The target is a protein of the Tir chaperone (CesT) family from Succinivibrio dextrinosolvens, possibly a single domain of it. The site is a set of strands and their adjoining loops, where a hydrophobic patch lies among mostly acidic side chains. The binder is a nanobody of 114 residues.

Target sequence: MNEQELVEAFGKRIGLPGLSLGDEQCCAVTFDQDEVIIDHENNHLFLFSELGSASGHEKLYTTMLEANHLGQSSGFGSIGLDPERGCFTLTRVLVGPYDLKLFTEQVSLFVKNVRYWKRYLTEN

Starting nanobody: QVQLVETGGGLVQPGGSLRLSCTASGFTLNSPYATWYRQAPGKQRELVAVIRSYTGRTNYTDSVRGRFTISRDNTKNMVYLQMNSLKPEDTAVYYCNVGRNTSWGQGTQVTVSS

Backbone model:
Amino acid sequence: MNEQELVEAFGKRIGLPGLSLGDEQCCAVTFDQDEVIIDHENNHLFLFSELGSASGHEKLYTTMLEANHLGQSSGFGSIGLDPERGCFTLTRVLVGPYDLKLFTEQVSLFVKNVRYWKRYLTEN
Amino acid sequence: QVQLVETGGGLVQPGGSLRLSCTASGFTLNSPYATWYRQAPGKQRELVAVIRSYTGRTNYTDSVRGRFTISRDNTKNMVYLQMNSLKPEDTAVYYCNVGRNTSWGQGTQVTVSS
């Protein structure tokens, strides 16, 4: 199953039958209030989401680095800082071969971590 | 709501250059990508170039690869299309867009004619 086929099958599984990478090789899915970008490049799929403003949160940089340690507090993704937008981000890189059930689980974990860190930024 | 304004079109001879600009308002910084499309009379709108928001990587349709360059300036919320070595078949109205936004600007006319 290639990346295009995977994203289309995923869309059907979650009730979004029109979901596709398209010619742009990129799409977005919203889970309640959390947008996840799915981006395809060089045989990799990227999951990406903004977590919130980093302004006034410089004291949290060490916390974010510790969350990235071994990937276990980032859902095996990377918490980053977008210098142009001034926000924290979460990114997960996936490689094939792809399995729809596993991909669905990986997206679920990614969204769970997006929600956790968005709340963390609001509360801290 | 995203509002798109395309500028920089005009009449140019074959082999010439133009730089198109796109201003997006209504906050587009979190869009996953920015694009240029074009539409010639009687044809469907086709993708010309795409730039990904978080990696900056670009893709082009084959007919423009090596001649056109898409770029963006997030501080000015601008997207550009540098078009070099223009050919008559590049004649079209050019549109920019961001992500899956369904609203289009008026476009900017590019005419390549000897």

Residues are numbered sequentially along each chain, not by an antibody scheme. Every structure and binding effect described here is a computed prediction, and none has been measured.

The target's strands present Cys26, Cys27, Ala28, Ile37, Phe46 and Phe48, along with the acidic Glu35, Asp39, Glu41, Glu50 and Asp82. One loop runs from Ser20 to Gln25, and another carries Arg85. In the starting model, the binder's CDR1 and Tyr54 lie over the nonpolar surface, while its Arg52 and Arg57 in CDR2 form salt bridges. Its CDR3 Arg100 hydrogen bonds to the target's backbone, and its framework Tyr37 and Leu47 meet the target's Glu24 and Asp23. Each round mutates the working design, the best so far, and is compared with it.

Round 1 makes Y33I in CDR1, and predicted binding is on par with that of the working design. The binder's isoleucine rests against the target's Glu24 and Cys26, just as the tyrosine does. This suggests that the ring and hydroxyl add little here. The mutation is not kept.

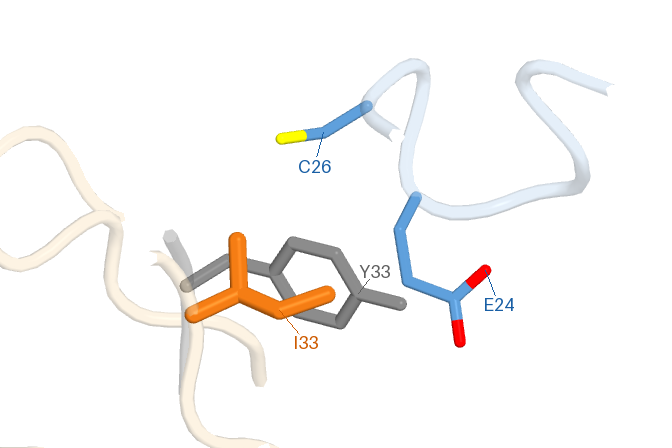
Y33I beside the target's Glu24 and Cys26, with the old side chain in gray, the new one in orange and target residues in blue. These views use one predicted model apiece and draw its polar contacts as dashes; only those that persist from model to model count as bonds in the text.

Round 2 combines S31A, P32L and Y33F in CDR1 with R100G in CDR3, and modelled binding stays level. The pose shifts. The binder's Leu32 reaches beyond the proline's contact with the target's Ile37 to Glu35, Phe48 and Glu50, while Phe33 leaves Glu24 and adds Cys27 and Ile37. However, Gly100 gives up the arginine's hydrogen bonds to the backbone of the target's Ser20 and Cys26, and the binder's Arg52 loses its bond to the His40 backbone. Gains and losses may cancel, and the starting design stays.

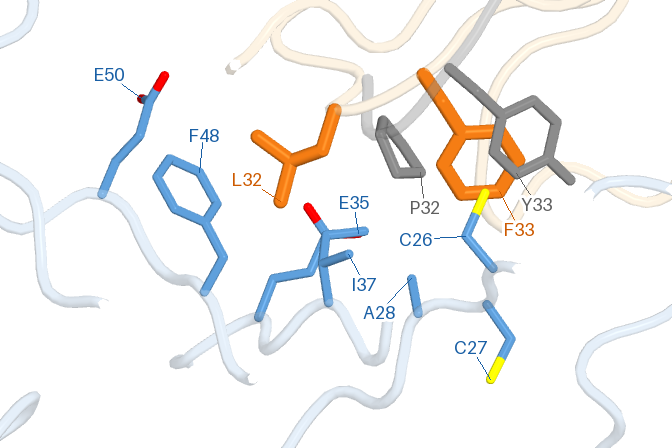
P32L and Y33F among the target's Cys26, Cys27, Glu35, Ile37, Phe48 and Glu50.

Round 3 brings S31Y, P32V, Y54F and R100I, and the complex is predicted to form less readily. The variant has no reliable placement on the target, so its contacts cannot be read. Isoleucine cannot offer the side-chain hydrogen bonds of the binder's Arg100, and tyrosine adds bulk where Ser31 only grazes the target's Arg85, but no single cause can be picked out.

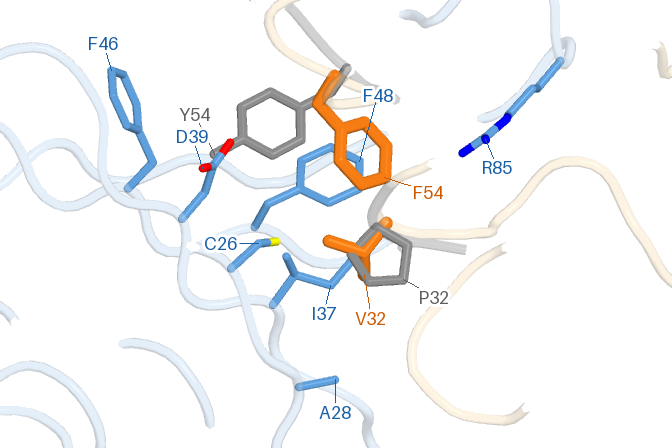
Y54F and P32V laid onto the earlier pose, near the target's Ile37, Asp39, Phe46 and Phe48.

Round 4 introduces P32L, Y33I, R57H and G99N, and predicted affinity goes up sharply. The binder's Leu32 spans the target's Ile37, Phe48 and Glu50, and Ile33 covers Cys26, Cys27 and Ile37, so aliphatic side chains meet a largely nonpolar surface. In CDR2, His57 replaces a salt bridge to the target's Glu41 with a hydrogen bond. In CDR3, where glycine made no lasting contact, Asn99 lies against the target's Ala28 and hydrogen bonds to Glu35. The binder's Arg100 also gains a bond to Ser20.

Y33I alone made no difference in round 1, so the gain probably comes from the other mutations or from the combination. All four carry forward into the new working design.

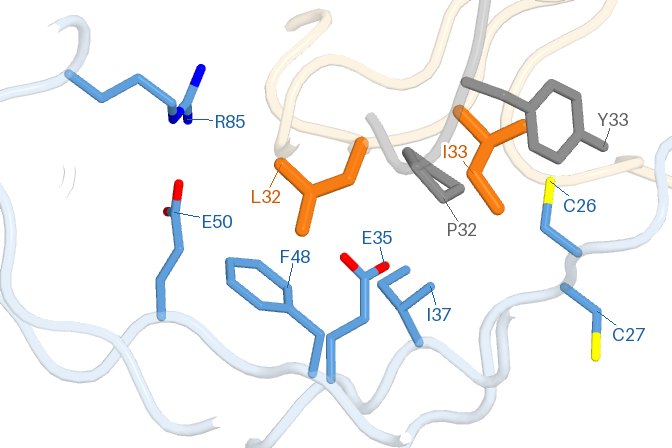
P32L and Y33I with the target's Cys26, Cys27, Ile37, Phe48 and Glu50.

Round 5 makes L29F and N30S in CDR1, and predicted binding is better than that of the working design. Neither old side chain has a persistent contact in the round 4 model. Now the binder's Phe29 leans on the target's Gln33, and the hydroxyl of Ser30 hydrogen bonds to the target's Arg85. Either could help at this edge of the site, and both are kept.

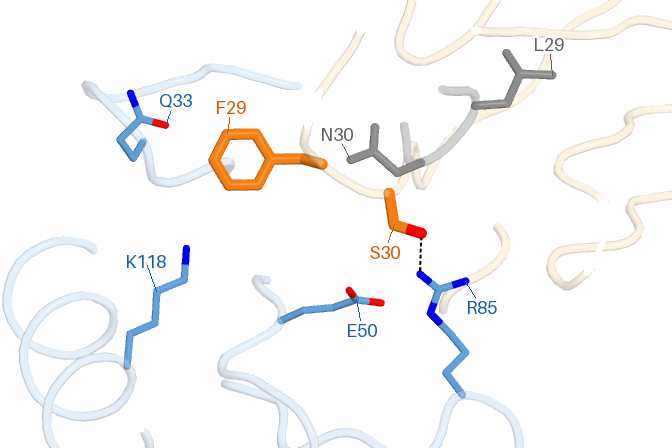
N30S and L29F near the target's Gln33, Glu50, Arg85 and Lys118.

Round 6 applies S30E, Y54M, T55N and H57N, and computed binding drops steeply. No dependable pose emerges. In the working design, the binder's Tyr54 lies against the target's Ile37, Phe46 and Phe48 while hydrogen bonding to Asp39, a dual role that methionine cannot fill. The bonds from the binder's Ser30 to Arg85 and His57 to Glu41 are also at stake, so the cause remains open.

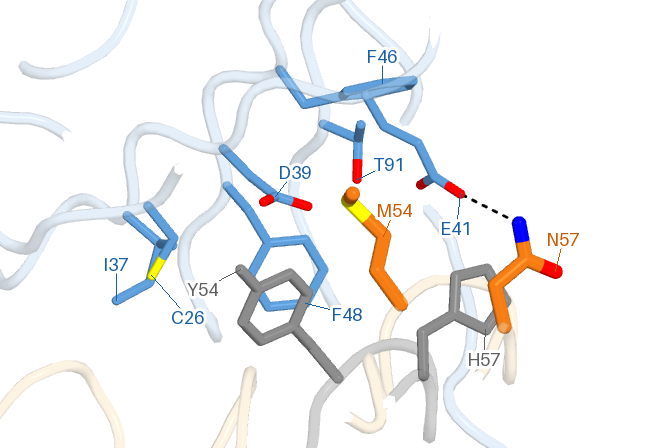
Y54M and H57N facing the target's Ile37, Asp39, Glu41, Phe46 and Phe48.

Round 7 tests S53R alone in CDR2, and the complex is expected to form much less readily. The serine only brushes the target's Arg85, whereas the arginine forms salt bridges with the target's Asp82 and Glu84. Meanwhile, the binder's Ser30 loses Arg85, Leu32 loses Glu50, and Ile33 slips from Cys27 toward Glu24. The long side chain appears to unsettle CDR1, at a cost that exposed salt bridges do not repay.

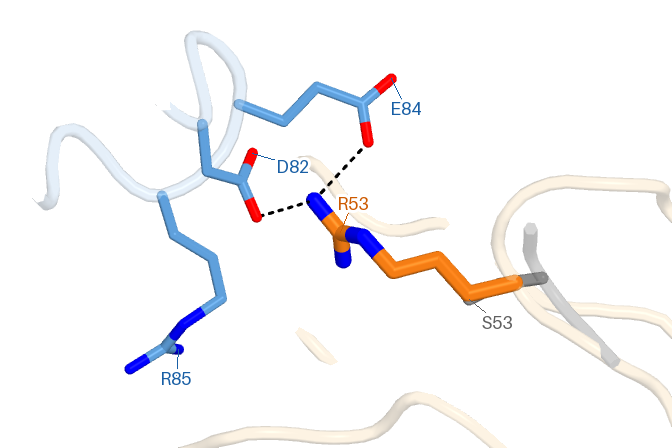
S53R with the target's Asp82, Glu84 and Arg85, the old binder laid onto the new pose.

Round 8 pairs L32P with I33F, and predicted affinity goes down a long way. Back at proline, the binder's position 32 touches only the target's Ile37, leaving Phe48 and Glu50. Phe33 sits by Glu24 and Cys26, much as the original tyrosine did. Phenylalanine reached Cys27 and Ile37 alongside leucine in round 2, which suggests that Leu32 both supplies contact and helps position its neighbour.

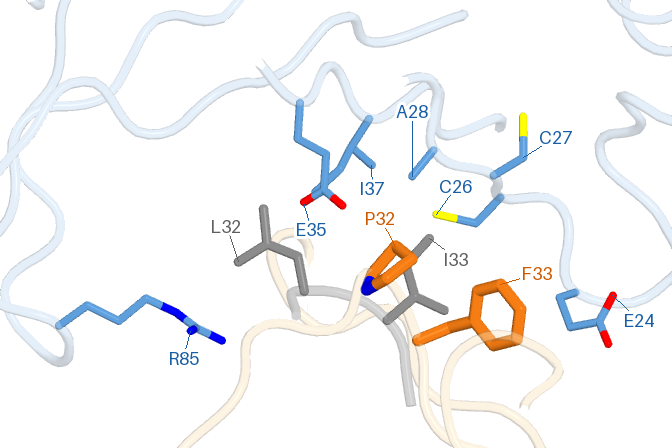
L32P and I33F beside the target's Glu24, Cys26, Cys27 and Ile37.

Round 9 combines I33F and R100G, and modelled binding is worse than that of the working design. With Leu32 present, the binder's Phe33 keeps the contacts with the target's Cys26, Cys27 and Ile37. Glycine, however, forfeits everything Arg100 does: a salt bridge to the target's Glu24, a hydrogen bond to Ser20, and bonds to the backbone of Ser20, Leu21 and Cys26. The binder's Asn99 also leaves Ala28. The missing arginine is the likelier cause, and it may have masked a gain in round 2.

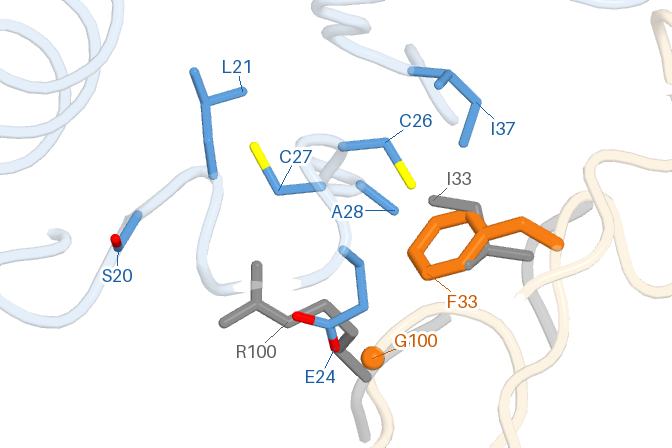
I33F and R100G with the target's Ser20, Leu21, Glu24, Cys26, Cys27 and Ile37.

Round 10 makes F29L and R52L, and predicted binding drops sharply. The model cannot settle on a pose. The binder's Arg52 normally lies along the target's Cys26 and Glu41, forms a salt bridge with Asp39 and hydrogen bonds to the Glu24 backbone. Leucine offers neither charge nor a side-chain donor to these partners. Since the round 4 design accommodates Leu29, suspicion falls mainly on R52L.

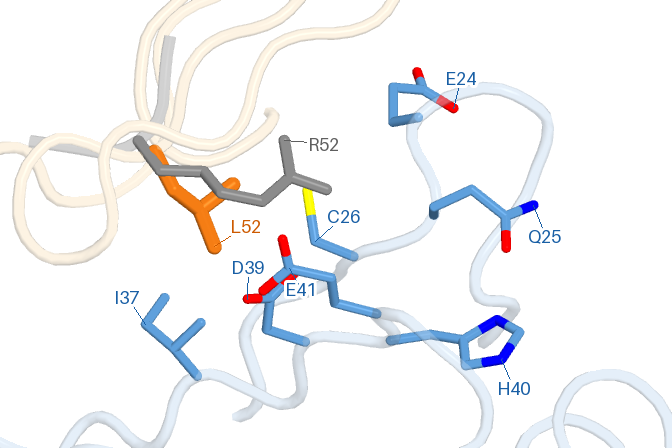
R52L amid the target's Glu24, Cys26, Asp39 and Glu41.

Round 11 introduces S53G and Y54W, and the complex is predicted to form far less readily. The binder's Trp54 still hydrogen bonds to the target's Asp39 and touches Phe48, but loses Ile37 and Phe46. Gly53, like the serine, only skims Arg85. CDR1 loses the same contacts as in round 7. The larger ring may fit poorly, or glycine may loosen CDR2, and this pair cannot separate the two.

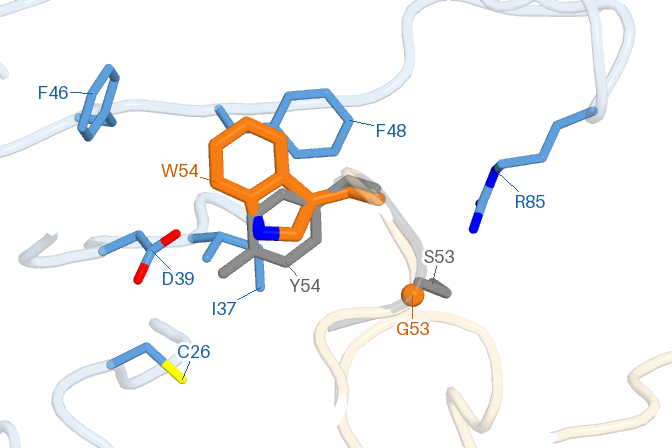
Y54W and S53G near the target's Ile37, Asp39, Phe46, Phe48 and Arg85.

Round 12 brings F29I, I33V, R52Y and Y54F, and computed affinity goes down steeply. There is no trustworthy pose to inspect. The mutations remove both the charge of the binder's Arg52 and the hydroxyl of its Tyr54, so the target's Asp39 would lose both polar partners. That is a plausible explanation, although the CDR1 changes may contribute.

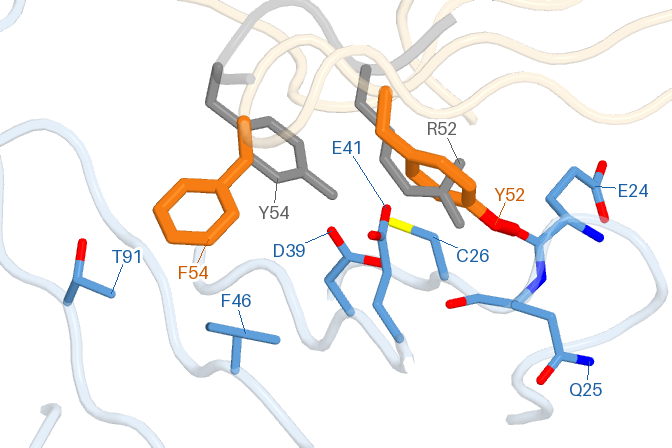
R52Y and Y54F with the target's Glu24, Cys26, Asp39, Glu41 and Phe46.

Round 13 tests N99R alone in CDR3, and predicted binding is much worse than that of the working design. The arginine turns the hydrogen bond with the target's Glu35 into a salt bridge but gives up Ala28. The binder's Ser30 also loses Arg85, and its Tyr37 no longer rests on Glu24. A compact polar side chain seems to fit here better than a long one of complementary charge.

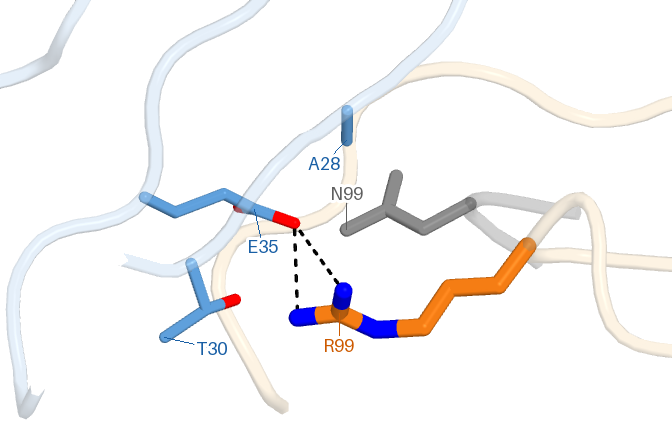
N99R beside the target's Ala28, Thr30 and Glu35.

Round 14 pairs R52Y with S53V, and modelled binding drops heavily. Again the binder finds no convincing position. Tyrosine cannot reproduce the salt bridge from the binder's Arg52 to the target's Asp39, and valine puts a branched side chain where serine was. The result fits the earlier losses at position 52, without isolating that position.

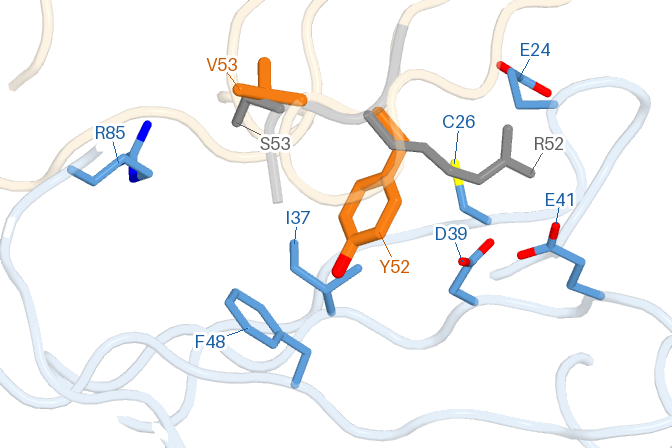
R52Y and S53V near the target's Glu24, Cys26, Asp39, Glu41 and Arg85.

Round 15 applies S30N, L32I, R52N and Y54M, and the complex is expected to form much less readily. Its pose is too uncertain to interpret. The binder's Asn52 is polar but short and neutral, and Met54 has no hydroxyl, so the target's Asp39 would again be poorly served. The effects of restoring Asn30 and of swapping Leu32 for its isomer cannot be judged separately.

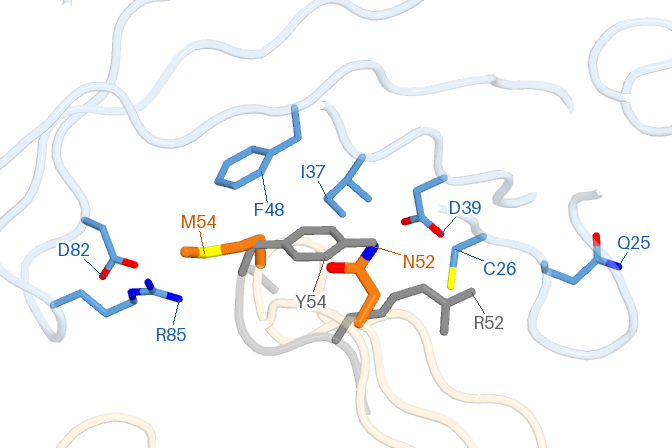
Y54M and R52N with the target's Cys26, Ile37, Asp39 and Phe48.

Round 16 makes F29P alone in CDR1, and predicted affinity goes up. The phenylalanine's contact with the target's Gln33 disappears, and the binder's proline makes no lasting contact of its own, so the contacts do not explain the gain. Proline restricts the backbone and may favor a useful CDR1 shape. The variant becomes the working design.

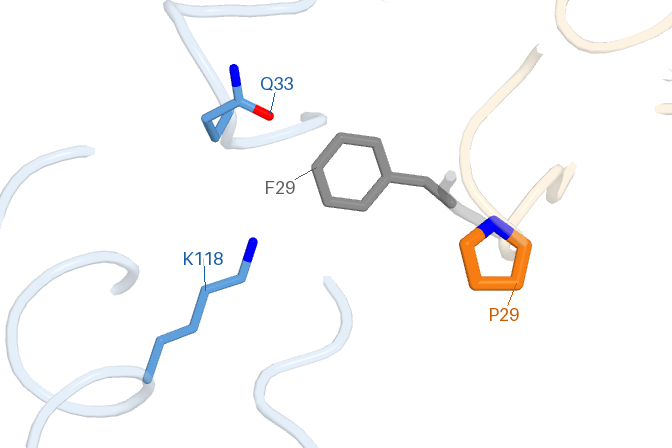
F29P near the target's Gln33 and Lys118.

Round 17 combines T35H, S53T, N99R and R100P, and computed binding is far worse than that of the working design. No pose can be assigned with confidence. N99R was already costly alone, and proline at the binder's position 100 cannot donate hydrogen bonds to the target's Ser20 loop or pair with Glu24. The binder's Thr35 and Ser53 make only marginal contact, and the effect of replacing them is unresolved.

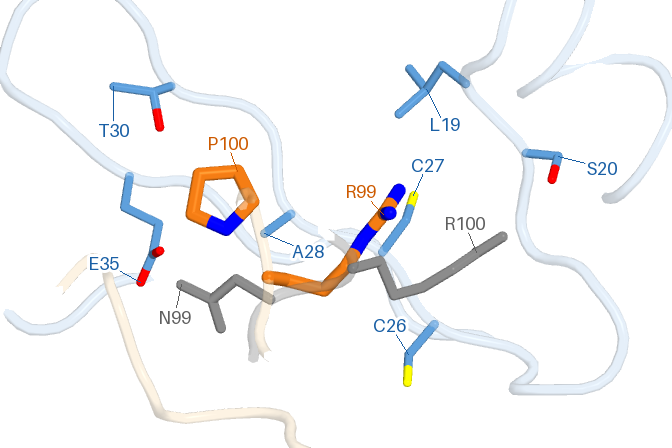
R100P and N99R laid onto the earlier pose, near the target's Ser20, Cys26, Ala28 and Glu35.

Round 18 introduces L32Y, R52K, Y54S and T55V, and predicted binding drops sharply. The binder's Lys52 keeps the salt bridges to the target's Asp39 and Glu41, and Ser54 still hydrogen bonds to Asp39, but serine leaves Ile37, Phe46 and Phe48 without the ring. The binder's Tyr32 turns from Phe48 and Glu50 toward Cys26, Cys27 and Ala28, and Ile33 loses its usual partners. Val55 makes no steady contact. Retaining the polar links to Asp39 appears insufficient when the hydrophobic fit is disrupted.

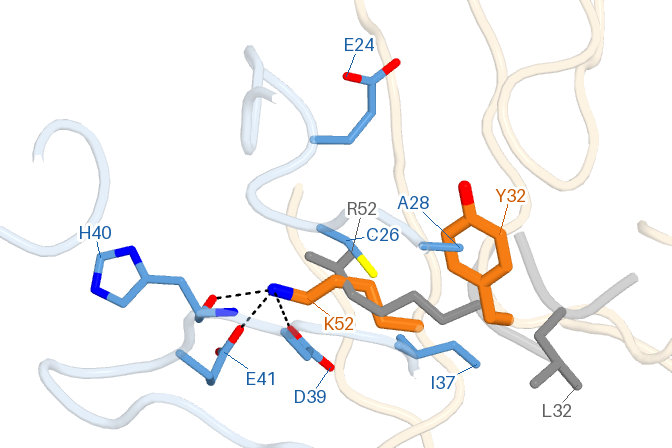
R52K and L32Y among the target's Cys26, Ala28, Ile37, Asp39 and Glu41.

Round 19 makes L32V, I33M, V50N and Y54F, and the complex is predicted to form far less readily. The model gives no credible pose. Valine has less reach than the binder's Leu32 toward the target's Phe48, and Phe54 cannot hydrogen bond to Asp39. Both are plausible costs, but neither can be separated from the changes at the binder's positions 33 and 50.

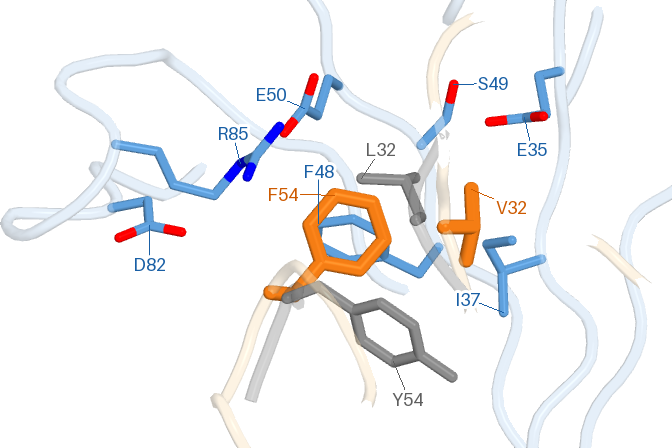
L32V and Y54F laid onto the earlier pose, near the target's Glu35, Ile37, Phe48 and Glu50.

The best design overall is that of round 16, which differs from the start by L29P, N30S, P32L, Y33I, R57H and G99N. It is predicted to bind far better than the starting nanobody, and its interface is modelled with confidence.

Final nanobody: QVQLVETGGGLVQPGGSLRLSCTASGFTPSSLIATWYRQAPGKQRELVAVIRSYTGHTNYTDSVRGRFTISRDNTKNMVYLQMNSLKPEDTAVYYCNVNRNTSWGQGTQVTVSS

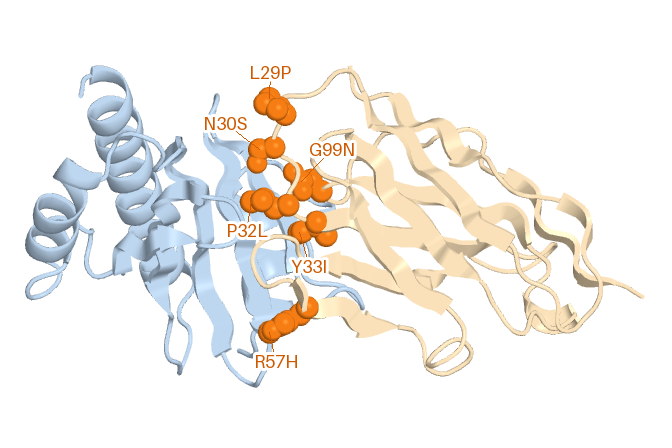
The whole final complex, with the target in pale blue, the binder in pale orange and the side chains that differ from the start as orange spheres.

The predictions favor a binder that covers this target's hydrophobic strand surface and places well-fitted polar groups around it. On the binder, that means leucine at 32 against the target's Ile37 and Phe48, and a hydrophobic residue at 33 over Cys26, Cys27 and Ile37, where isoleucine serves and phenylalanine can make the same contacts. Tyrosine at 54 supplies both a ring for the target's Ile37, Phe46 and Phe48 and a hydroxyl for Asp39.

Around that core, the favored binder has Arg52 paired with the target's Asp39 and Glu41, and Arg100 holding Glu24 and the Ser20 loop. Its Asn99 and His57 hydrogen bond to the target's Glu35 and Glu41, while its framework Tyr37 and Leu47 rest against Glu24. Proline is favored at the binder's position 29 despite making no steady contact. Ser30 is retained, though its bond to the target's Arg85 is not a firm feature of the final interface.

The predictions argue against replacing the binder's Leu32, Arg52, Tyr54 or Arg100, although every such replacement came with other mutations. The most direct warning concerns added charge: arginine at the binder's position 53 or 99 makes a new salt bridge yet greatly weakens predicted binding. Acidic as the site is, the models favor keeping serine and asparagine there and preserving the fit of the surrounding loops.